# Redesigning a minibinder for a DUF3617 domain-containing protein

The target is a DUF3617 domain-containing protein from an unclassified Sphingomonas.

Target sequence: MRHLVIIPLLLLAACSDDAPPVDKRAGEAKQLQAGAYEVQAKVISLTATDLGKPASSLKAGDVAVLKGCVAADGTPDHSLFIETGDVCSPTQSYSRSAILNIQLNCTRKGAAGSVNYSVDGQFTADAFTAKVTTGTSFTTPDDYLLMRELSGKRVGNCPAAGAAVAKG

Starting binder sequence: RLLILIRLLRIHRRIYRRSQRLFRRIERRIIRRIQRNQRRNQRRNDHHRQFRILRMFQQIQQDHQRFMRRIMKLLIRLIRLD

A model of the two together, with the target as the first chain:
Amino acid sequence: MRHLVIIPLLLLAACSDDAPPVDKRAGEAKQLQAGAYEVQAKVISLTATDLGKPASSLKAGDVAVLKGCVAADGTPDHSLFIETGDVCSPTQSYSRSAILNIQLNCTRKGAAGSVNYSVDGQFTADAFTAKVTTGTSFTTPDDYLLMRELSGKRVGNCPAAGAAVAKG
Amino acid sequence: RLLILIRLLRIHRRIYRRSQRLFRRIERRIIRRIQRNQRRNQRRNDHHRQFRILRMFQQIQQDHQRFMRRIMKLLIRLIRLD
Repeated sequence: MRHLVIIPLLLLAACSDDAPPVDKRAGEAKQLQAGAYEVQAKVISLTATDLGKPASSLKAGDVAVLKGCVAADGTPDHSLFIETGDVCSPTQSYSRSAILNIQLNCTRKGAAGSVNYSVDGQFTADAFTAKVTTGTSFTTPDDYLLMRELSGKRVGNCPAAGAAVAKG
Repeated sequence: RLLILIRLLRIHRRIYRRSQRLFRRIERRIIRRIQRNQRRNQRRNDHHRQFRILRMFQQIQQDHQRFMRRIMKLLIRLIRLD
């Protein structure tokens, strides 16, 4: 008495892009896709908020390119939002249901005091837009308020992190 | 003069601490509502409305913090000059 176990090879032709129509609210991305992103950051305004010259030479119309990753859980790297030389800790990080709401408190290399970032935006599966407001609280008289508009797009994969099996 | 500046800095710090307690209380209330909605049902427009309210509150809080920090910075600067 022997059971013949025939395991059929599943030929998965799983290219199904013909999903049924969904309402607009059901089509919202729940999570930003993990991977490498490239961000165009356009300066909207820079305003002095102390008595001296601002500690930034940025002006309206300036564009910078930022690069970074989005983690597997949909959390974007700080490098997608911040100026070079800042080291940040999040005070709020929400990146779900097509909404970005992220606040960072940072220190700037070579400056005494703090820099804060407020990220307010929205995303699809592979792209995002955001307004980022940067305010400084330096001990020197060179504080500023910077407003930027960011447009980010997924451009590929990030380098793989070490495998979890290595911890086992 | 110096005593007046130090007294003003102390009063300013007290006002700042009180305002931060109020902002934290309001923020906790908003966050609890968002978290309850996530546990129950996230298919409604309430999620987006709650985030619009949170963003408006965060803007008010940030403007207040920047103003209060500017005043604190001015007071410290005046104390150091005296």

Nothing here is measured in a lab: both the structures and the effect of each replacement are computer predictions.

## Step 1: K73M

Replacing K73, in the binder's second helix, with methionine is predicted to impair binding. The lysine forms salt bridges with the target's D50 and D143, hydrogen bonds to the backbone of F138 and T140, and rests against T139. Methionine keeps no stable contact, and the binder sits differently on the target.

Methionine is also long and flexible, but it has no charge and donates no side-chain hydrogen bonds, so it probably offers little to these acidic loops. The starting design remains the running best.

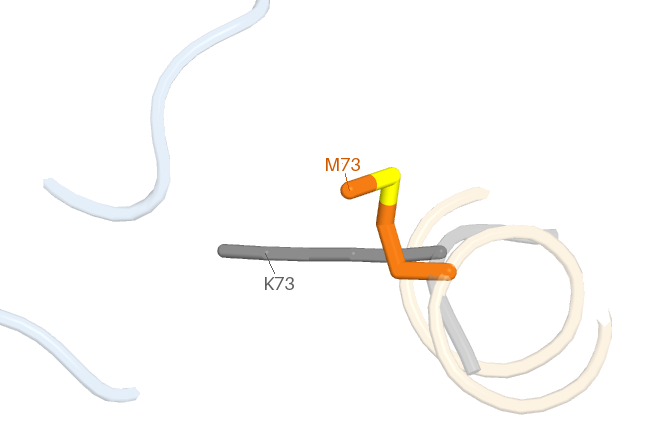
K73M, with the old binder overlaid on the new pose, the old side chain in gray and the new in orange; target residues, blue in close-ups, are too distant to be drawn here. Dashes in these pictures mark polar contacts in a single prediction; a bond that most other predictions lack is treated as absent in the text.

## Step 2: R70K, K73H and R77L

Together, R70K, K73H and R77L in the second helix are predicted to be strongly deleterious. Beforehand, binder R70 only grazes the target's T49, while K73 and R77 both pair with the target's D50. The variant cannot be placed reliably, so its contacts are unknown.

Leucine is uncharged and histidine mostly so, which could leave D50 without either positive partner. The share of each replacement is unclear, and none is kept.

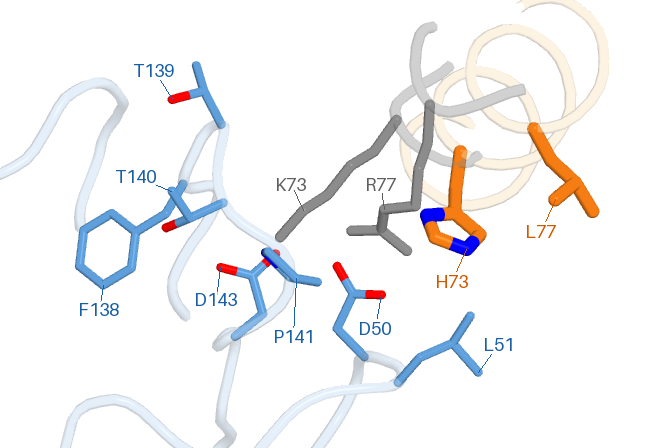
K73H and R77L beside target residues D50, L51, F138 to P141 and D143.

## Step 3: K73T

K73T is predicted to be deleterious. The lysine's salt bridges and backbone hydrogen bonds disappear, threonine finds no lasting partner, and the binder adopts another pose. Threonine can donate a hydrogen bond, but it is short and neutral, which suggests that polarity alone is not enough here. K73 stays.

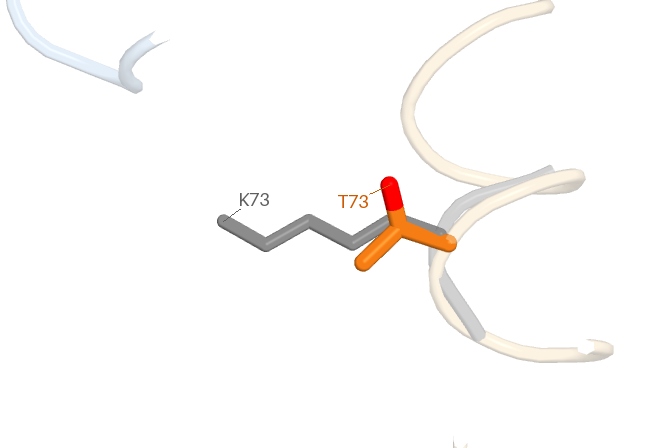
K73T, with the old binder overlaid on the new pose and no target residue near enough to draw.

## Step 4: Q58N

Shortening Q58 to asparagine, in the second helix, is predicted to impair binding severely. The glutamine hydrogen bonds to N101, on a target strand, whereas the variant has no dependable pose. Both side chains end in an amide, and asparagine is just one methylene shorter, so reach is a likely explanation. The running best is unchanged.

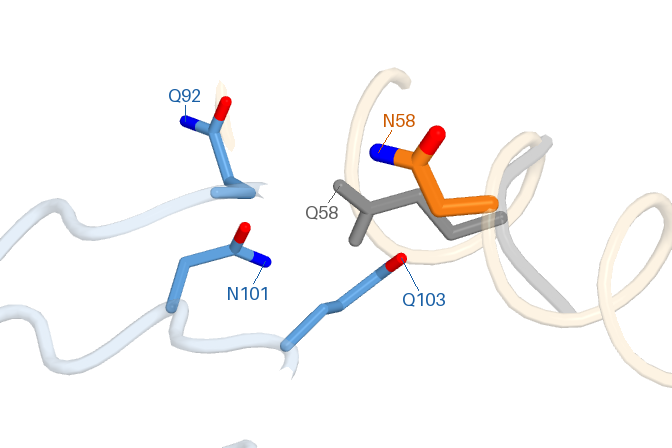
Q58N near target Q92, N101 and Q103, with the variant overlaid on the earlier pose.

## Step 5: Q35R, H47Y and Q61K

The combination of Q35R in the first helix with H47Y and Q61K in the second is predicted to improve binding. Binder H47 hydrogen bonds to the target's Y94, while the new tyrosine lies against target S97 and I99. Position 35 has no stable contact before or after, and position 61 goes from none to a glancing touch on target Q103.

A larger ring covering the nonpolar I99 is a plausible source of the gain, although no variant tests it alone. All three replacements enter the running best.

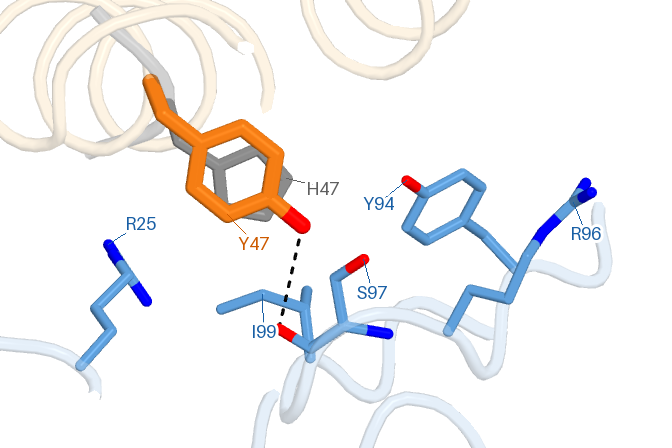
H47Y among target R25, Y94, R96, S97 and I99, with the old binder overlaid on the new pose.

## Step 6: R70Q

R70Q, in the second helix, is predicted to be neutral. Where arginine only brushes the target's T49, glutamine hydrogen bonds to that residue's backbone. Elsewhere, binder Q62 loses a hydrogen bond to target Q103, so the gain and loss may cancel. The running best keeps R70.

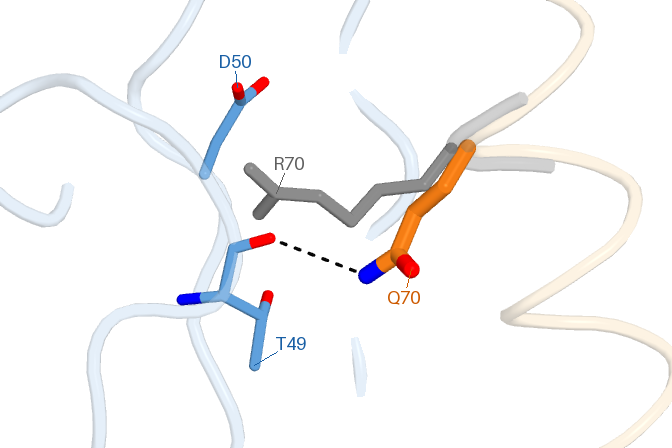
R70Q next to target T49 and D50.

## Step 7: R55Q, F57T and R66A

This step makes R55Q, F57T and R66A in the second helix, and it is predicted to be highly deleterious. In the running best, R55 lies against the target's D120 and forms a salt bridge with it. Binder R66 skims target N116, T133, G135 and L145, and binder F57 has no consistent contact.

The variant's position is too uncertain to read. Losing the charge pair could matter, as could putting a beta-branched threonine in a helix, but the effects cannot be separated. All three are dropped.

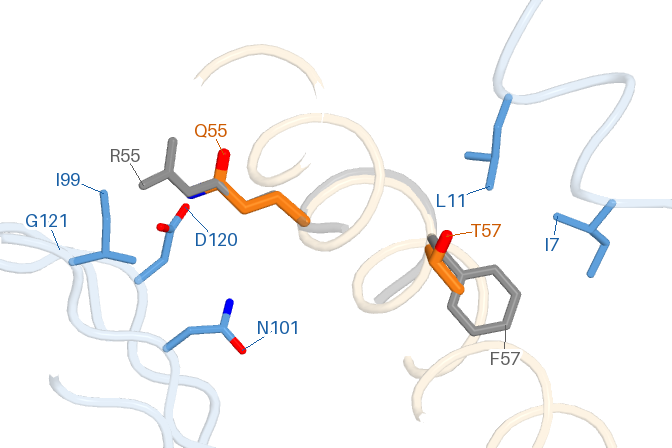
R55Q and F57T with target residues including I99, N101, D120 and G121, the variant overlaid on the earlier pose.

## Step 8: Q58R

Arginine in place of Q58 is predicted to impair binding greatly. In the running best, the glutamine hydrogen bonds to target N101 and leans on Q103, and arginine does both as well. The binder shifts, however: its Q62 loses the hydrogen bond to target Q103, while its F51 and R66 gain contact with target N101 and T49, respectively.

These contacts do not readily explain so large a drop. Perhaps the longer, charged side chain fits only by displacing the helix. Q58 is retained.

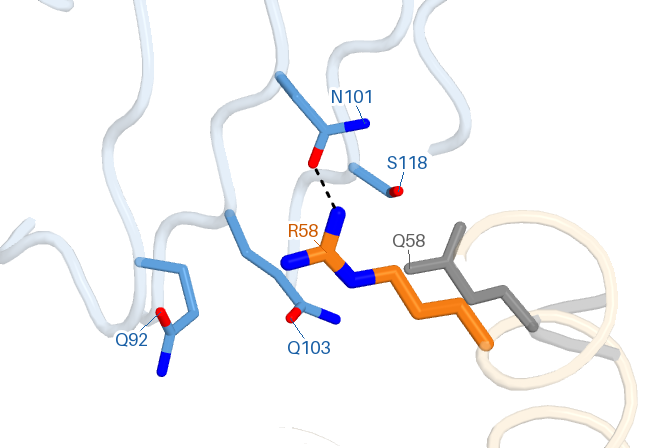
Q58R facing target Q92, N101, Q103 and S118.

## Step 9: Q38K, Q58N and R66P

Combining Q38K in the first helix with Q58N and R66P in the second is predicted to be strongly deleterious. Before the change, binder Q38 hydrogen bonds to target Y94 and S97, Q58 engages target N101 and Q103, and R66 makes only light contacts. Afterwards, no trustworthy pose emerges.

Q58N was damaging alone in step 4 and may be sufficient here. Lysine also cannot accept hydrogen bonds as glutamine's amide does, and proline tends to break helices. The set is discarded.

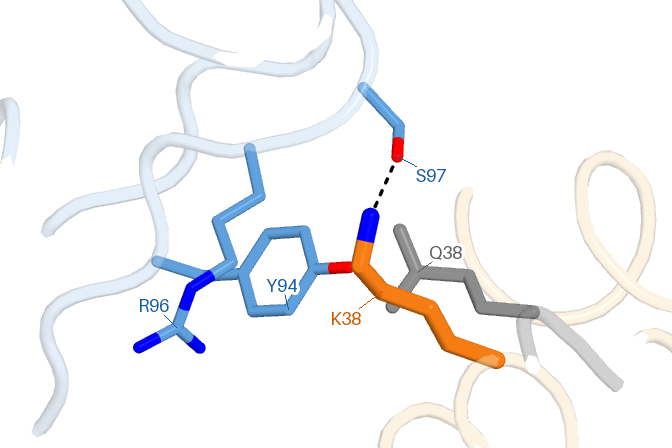
Q38K beside target Y94, R96 and S97.

## Step 10: L54Y

L54Y, in the second helix, is predicted to impair binding sharply. The leucine makes only faint contact with target N101, and the tyrosine variant cannot be positioned with confidence. Losing so small a contact hardly accounts for the result; there may be too little room for a bulky ring against the target's strands. L54 stays.

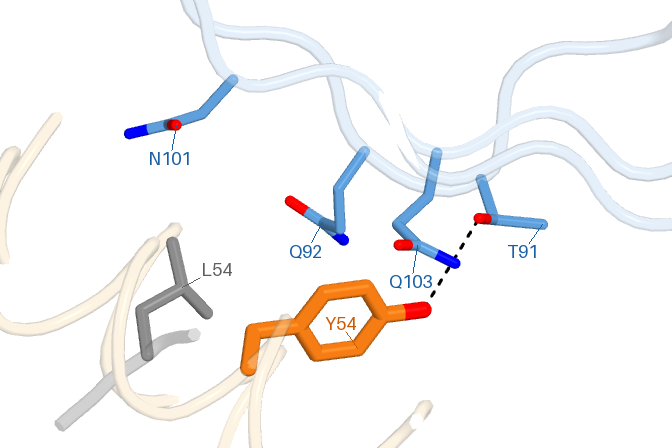
L54Y near target T91, Q92, N101 and Q103.

## Step 11: K61I, R69M and K73R

The second-helix replacements K61I, R69M and K73R are together predicted to be severely deleterious. In the running best, K61 grazes target Q103, R69 hydrogen bonds to target S114 and rests on S137, and K73 holds its network around target D50 and D143. The variant yields no reliable arrangement.

Methionine cannot donate R69's hydrogen bond. Arginine preserves the charge at 73, but its broad, flat tip may not fit where lysine's compact one does. Neither idea is tested separately, and nothing is carried forward.

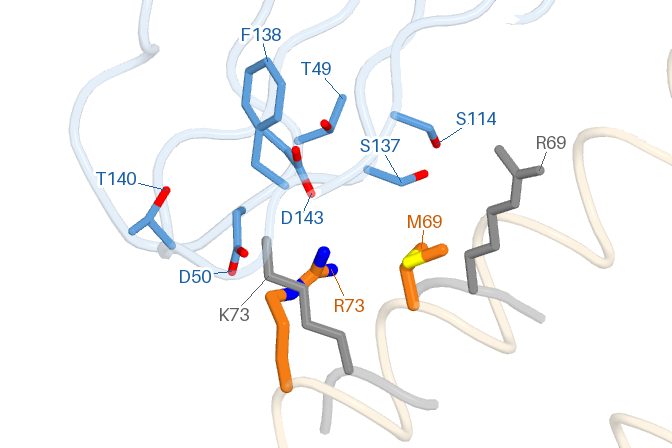
K73R and R69M with target residues including D50, S114, S137 and D143, the variant overlaid on the earlier pose.

## Step 12: H48Y

Replacing H48, early in the second helix, with tyrosine is predicted to be beneficial. In the running best, the histidine only just reaches target R25. Tyrosine instead settles against target I99, and the neighboring binder Y47 gains a hydrogen bond to the backbone of target R96. Farther along, binder R69 stops packing against target S137.

Better coverage of the hydrophobic I99 probably helps outweigh that loss. H48Y joins the running best.

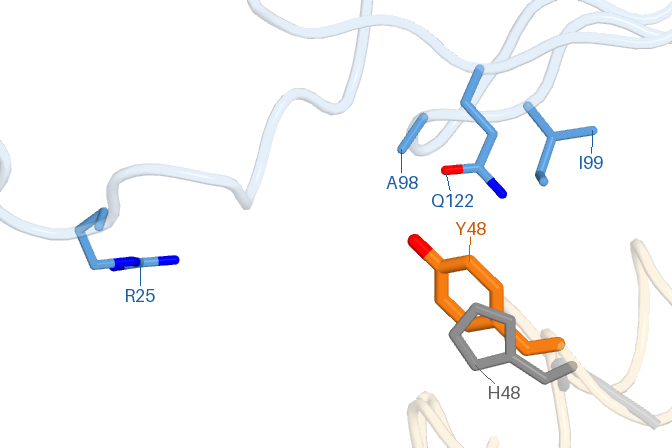
H48Y among target R25, A98, I99 and Q122.

## Step 13: R35Y, Q58T and Q62H

Making R35Y in the first helix along with Q58T and Q62H in the second is predicted to impair binding greatly. Binder R35 by now lies against target Y94, a contact that tyrosine does not keep. T58 trades the hydrogen bond to target N101 for marginal contacts with N101, Q103 and S118. H62 presses against target Q103 and S118 but lacks glutamine's hydrogen bond to S118.

The binder also shifts. Its Q38 loses the hydrogen bond to target Y94, and its Y47 loses both a bond to the target's S97 backbone and its packing against I99. The damage seems to spread across the interface, though no single replacement can be blamed. The running best stands.

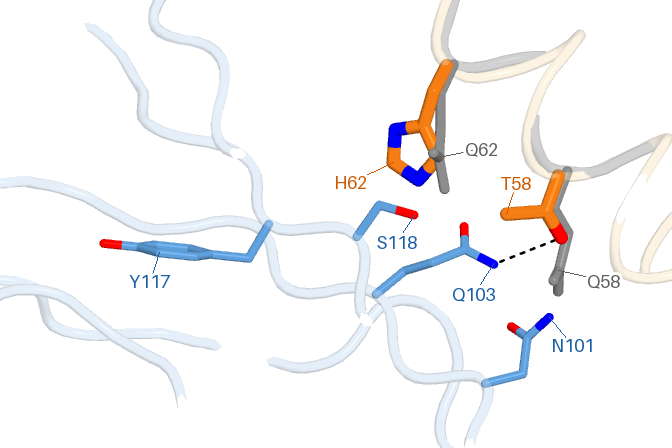
Q62H and Q58T near target N101, Q103, Y117 and S118, with the old binder overlaid on the new pose.

## Step 14: Q62N

Shortening Q62 to asparagine is predicted to improve binding. This second-helix amide switches its hydrogen bond from target S118 to Q103. Elsewhere, binder Y48 gains a hydrogen bond to target E28, and binder R69 and K73 pack against target S137 and T139, respectively. Binder R55 gives up its salt bridge with target D120.

The shorter side chain may let the helix settle better along the target. The same shortening was costly at position 58, so the preferred length appears to depend on the local geometry. Q62N becomes part of the running best.

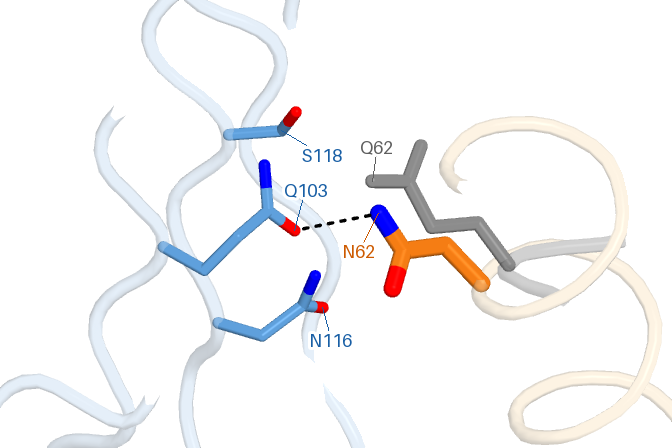
Q62N facing target Q103, N116 and S118.

## Step 15: R43N

R43N, in the loop between the binder's helices, is predicted to be neutral. Neither residue makes a persistent contact with the target. The adjacent binder R44 loses its salt bridge with target E28, which suggests that this pair contributes little. R43 is kept.

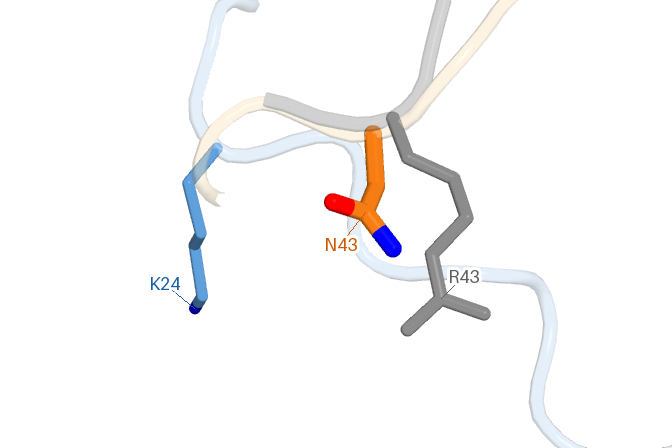
R43N near target K24.

## The final design

The best design overall comes from step 14 and carries Q35R, H47Y, H48Y, Q61K and Q62N. It is predicted to bind far better than the start, and its interface is modelled with confidence.

Final binder sequence: RLLILIRLLRIHRRIYRRSQRLFRRIERRIIRRIRRNQRRNQRRNDYYRQFRILRMFQQIKNDHQRFMRRIMKLLIRLIRLD

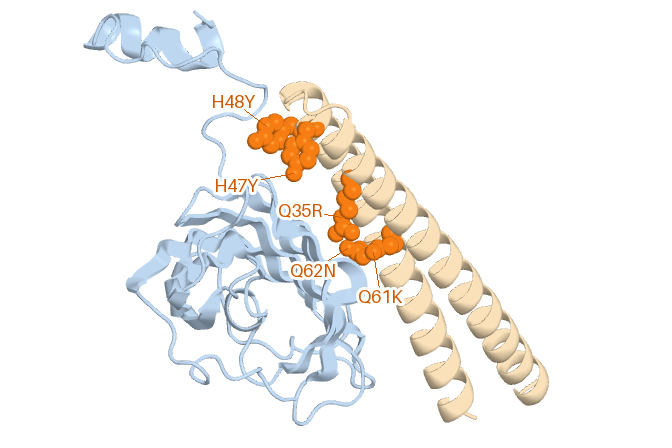
The whole final complex, with the target in pale blue, the binder in pale orange and the side chains that differ from the start as orange spheres.

## What this target wants from a binder

The predictions favor a helix that matches three kinds of target surface. Around the target's Y94 and I99, they favor aromatic rings: binder Y47, Y48 and F51 all cover I99, and Y47 and F51 also meet Y94. The first helix adds support, with R35 and Q38 at target Y94, and E27 and I31 against target Q92.

Along the target's polar strands, they favor amides of particular lengths: glutamine at binder position 58 for target N101, and asparagine at 62 for target Q103. On either side, binder R55 rests against target D120, and binder R69 hydrogen bonds to target S114 and S137.

At the acidic loops, they favor positive charge. Binder K73 links target D50 and D143 with the backbone of F138 and T140, and binder R77 gives D50 a second partner.

The single replacements argue against methionine or threonine at binder position 73, asparagine or arginine at 58, and tyrosine at 54. Others, including K73R and R66P, fare badly only as tested in combinations, so their individual effects remain uncertain. R43N and R70Q appear tolerated, with no predicted gain.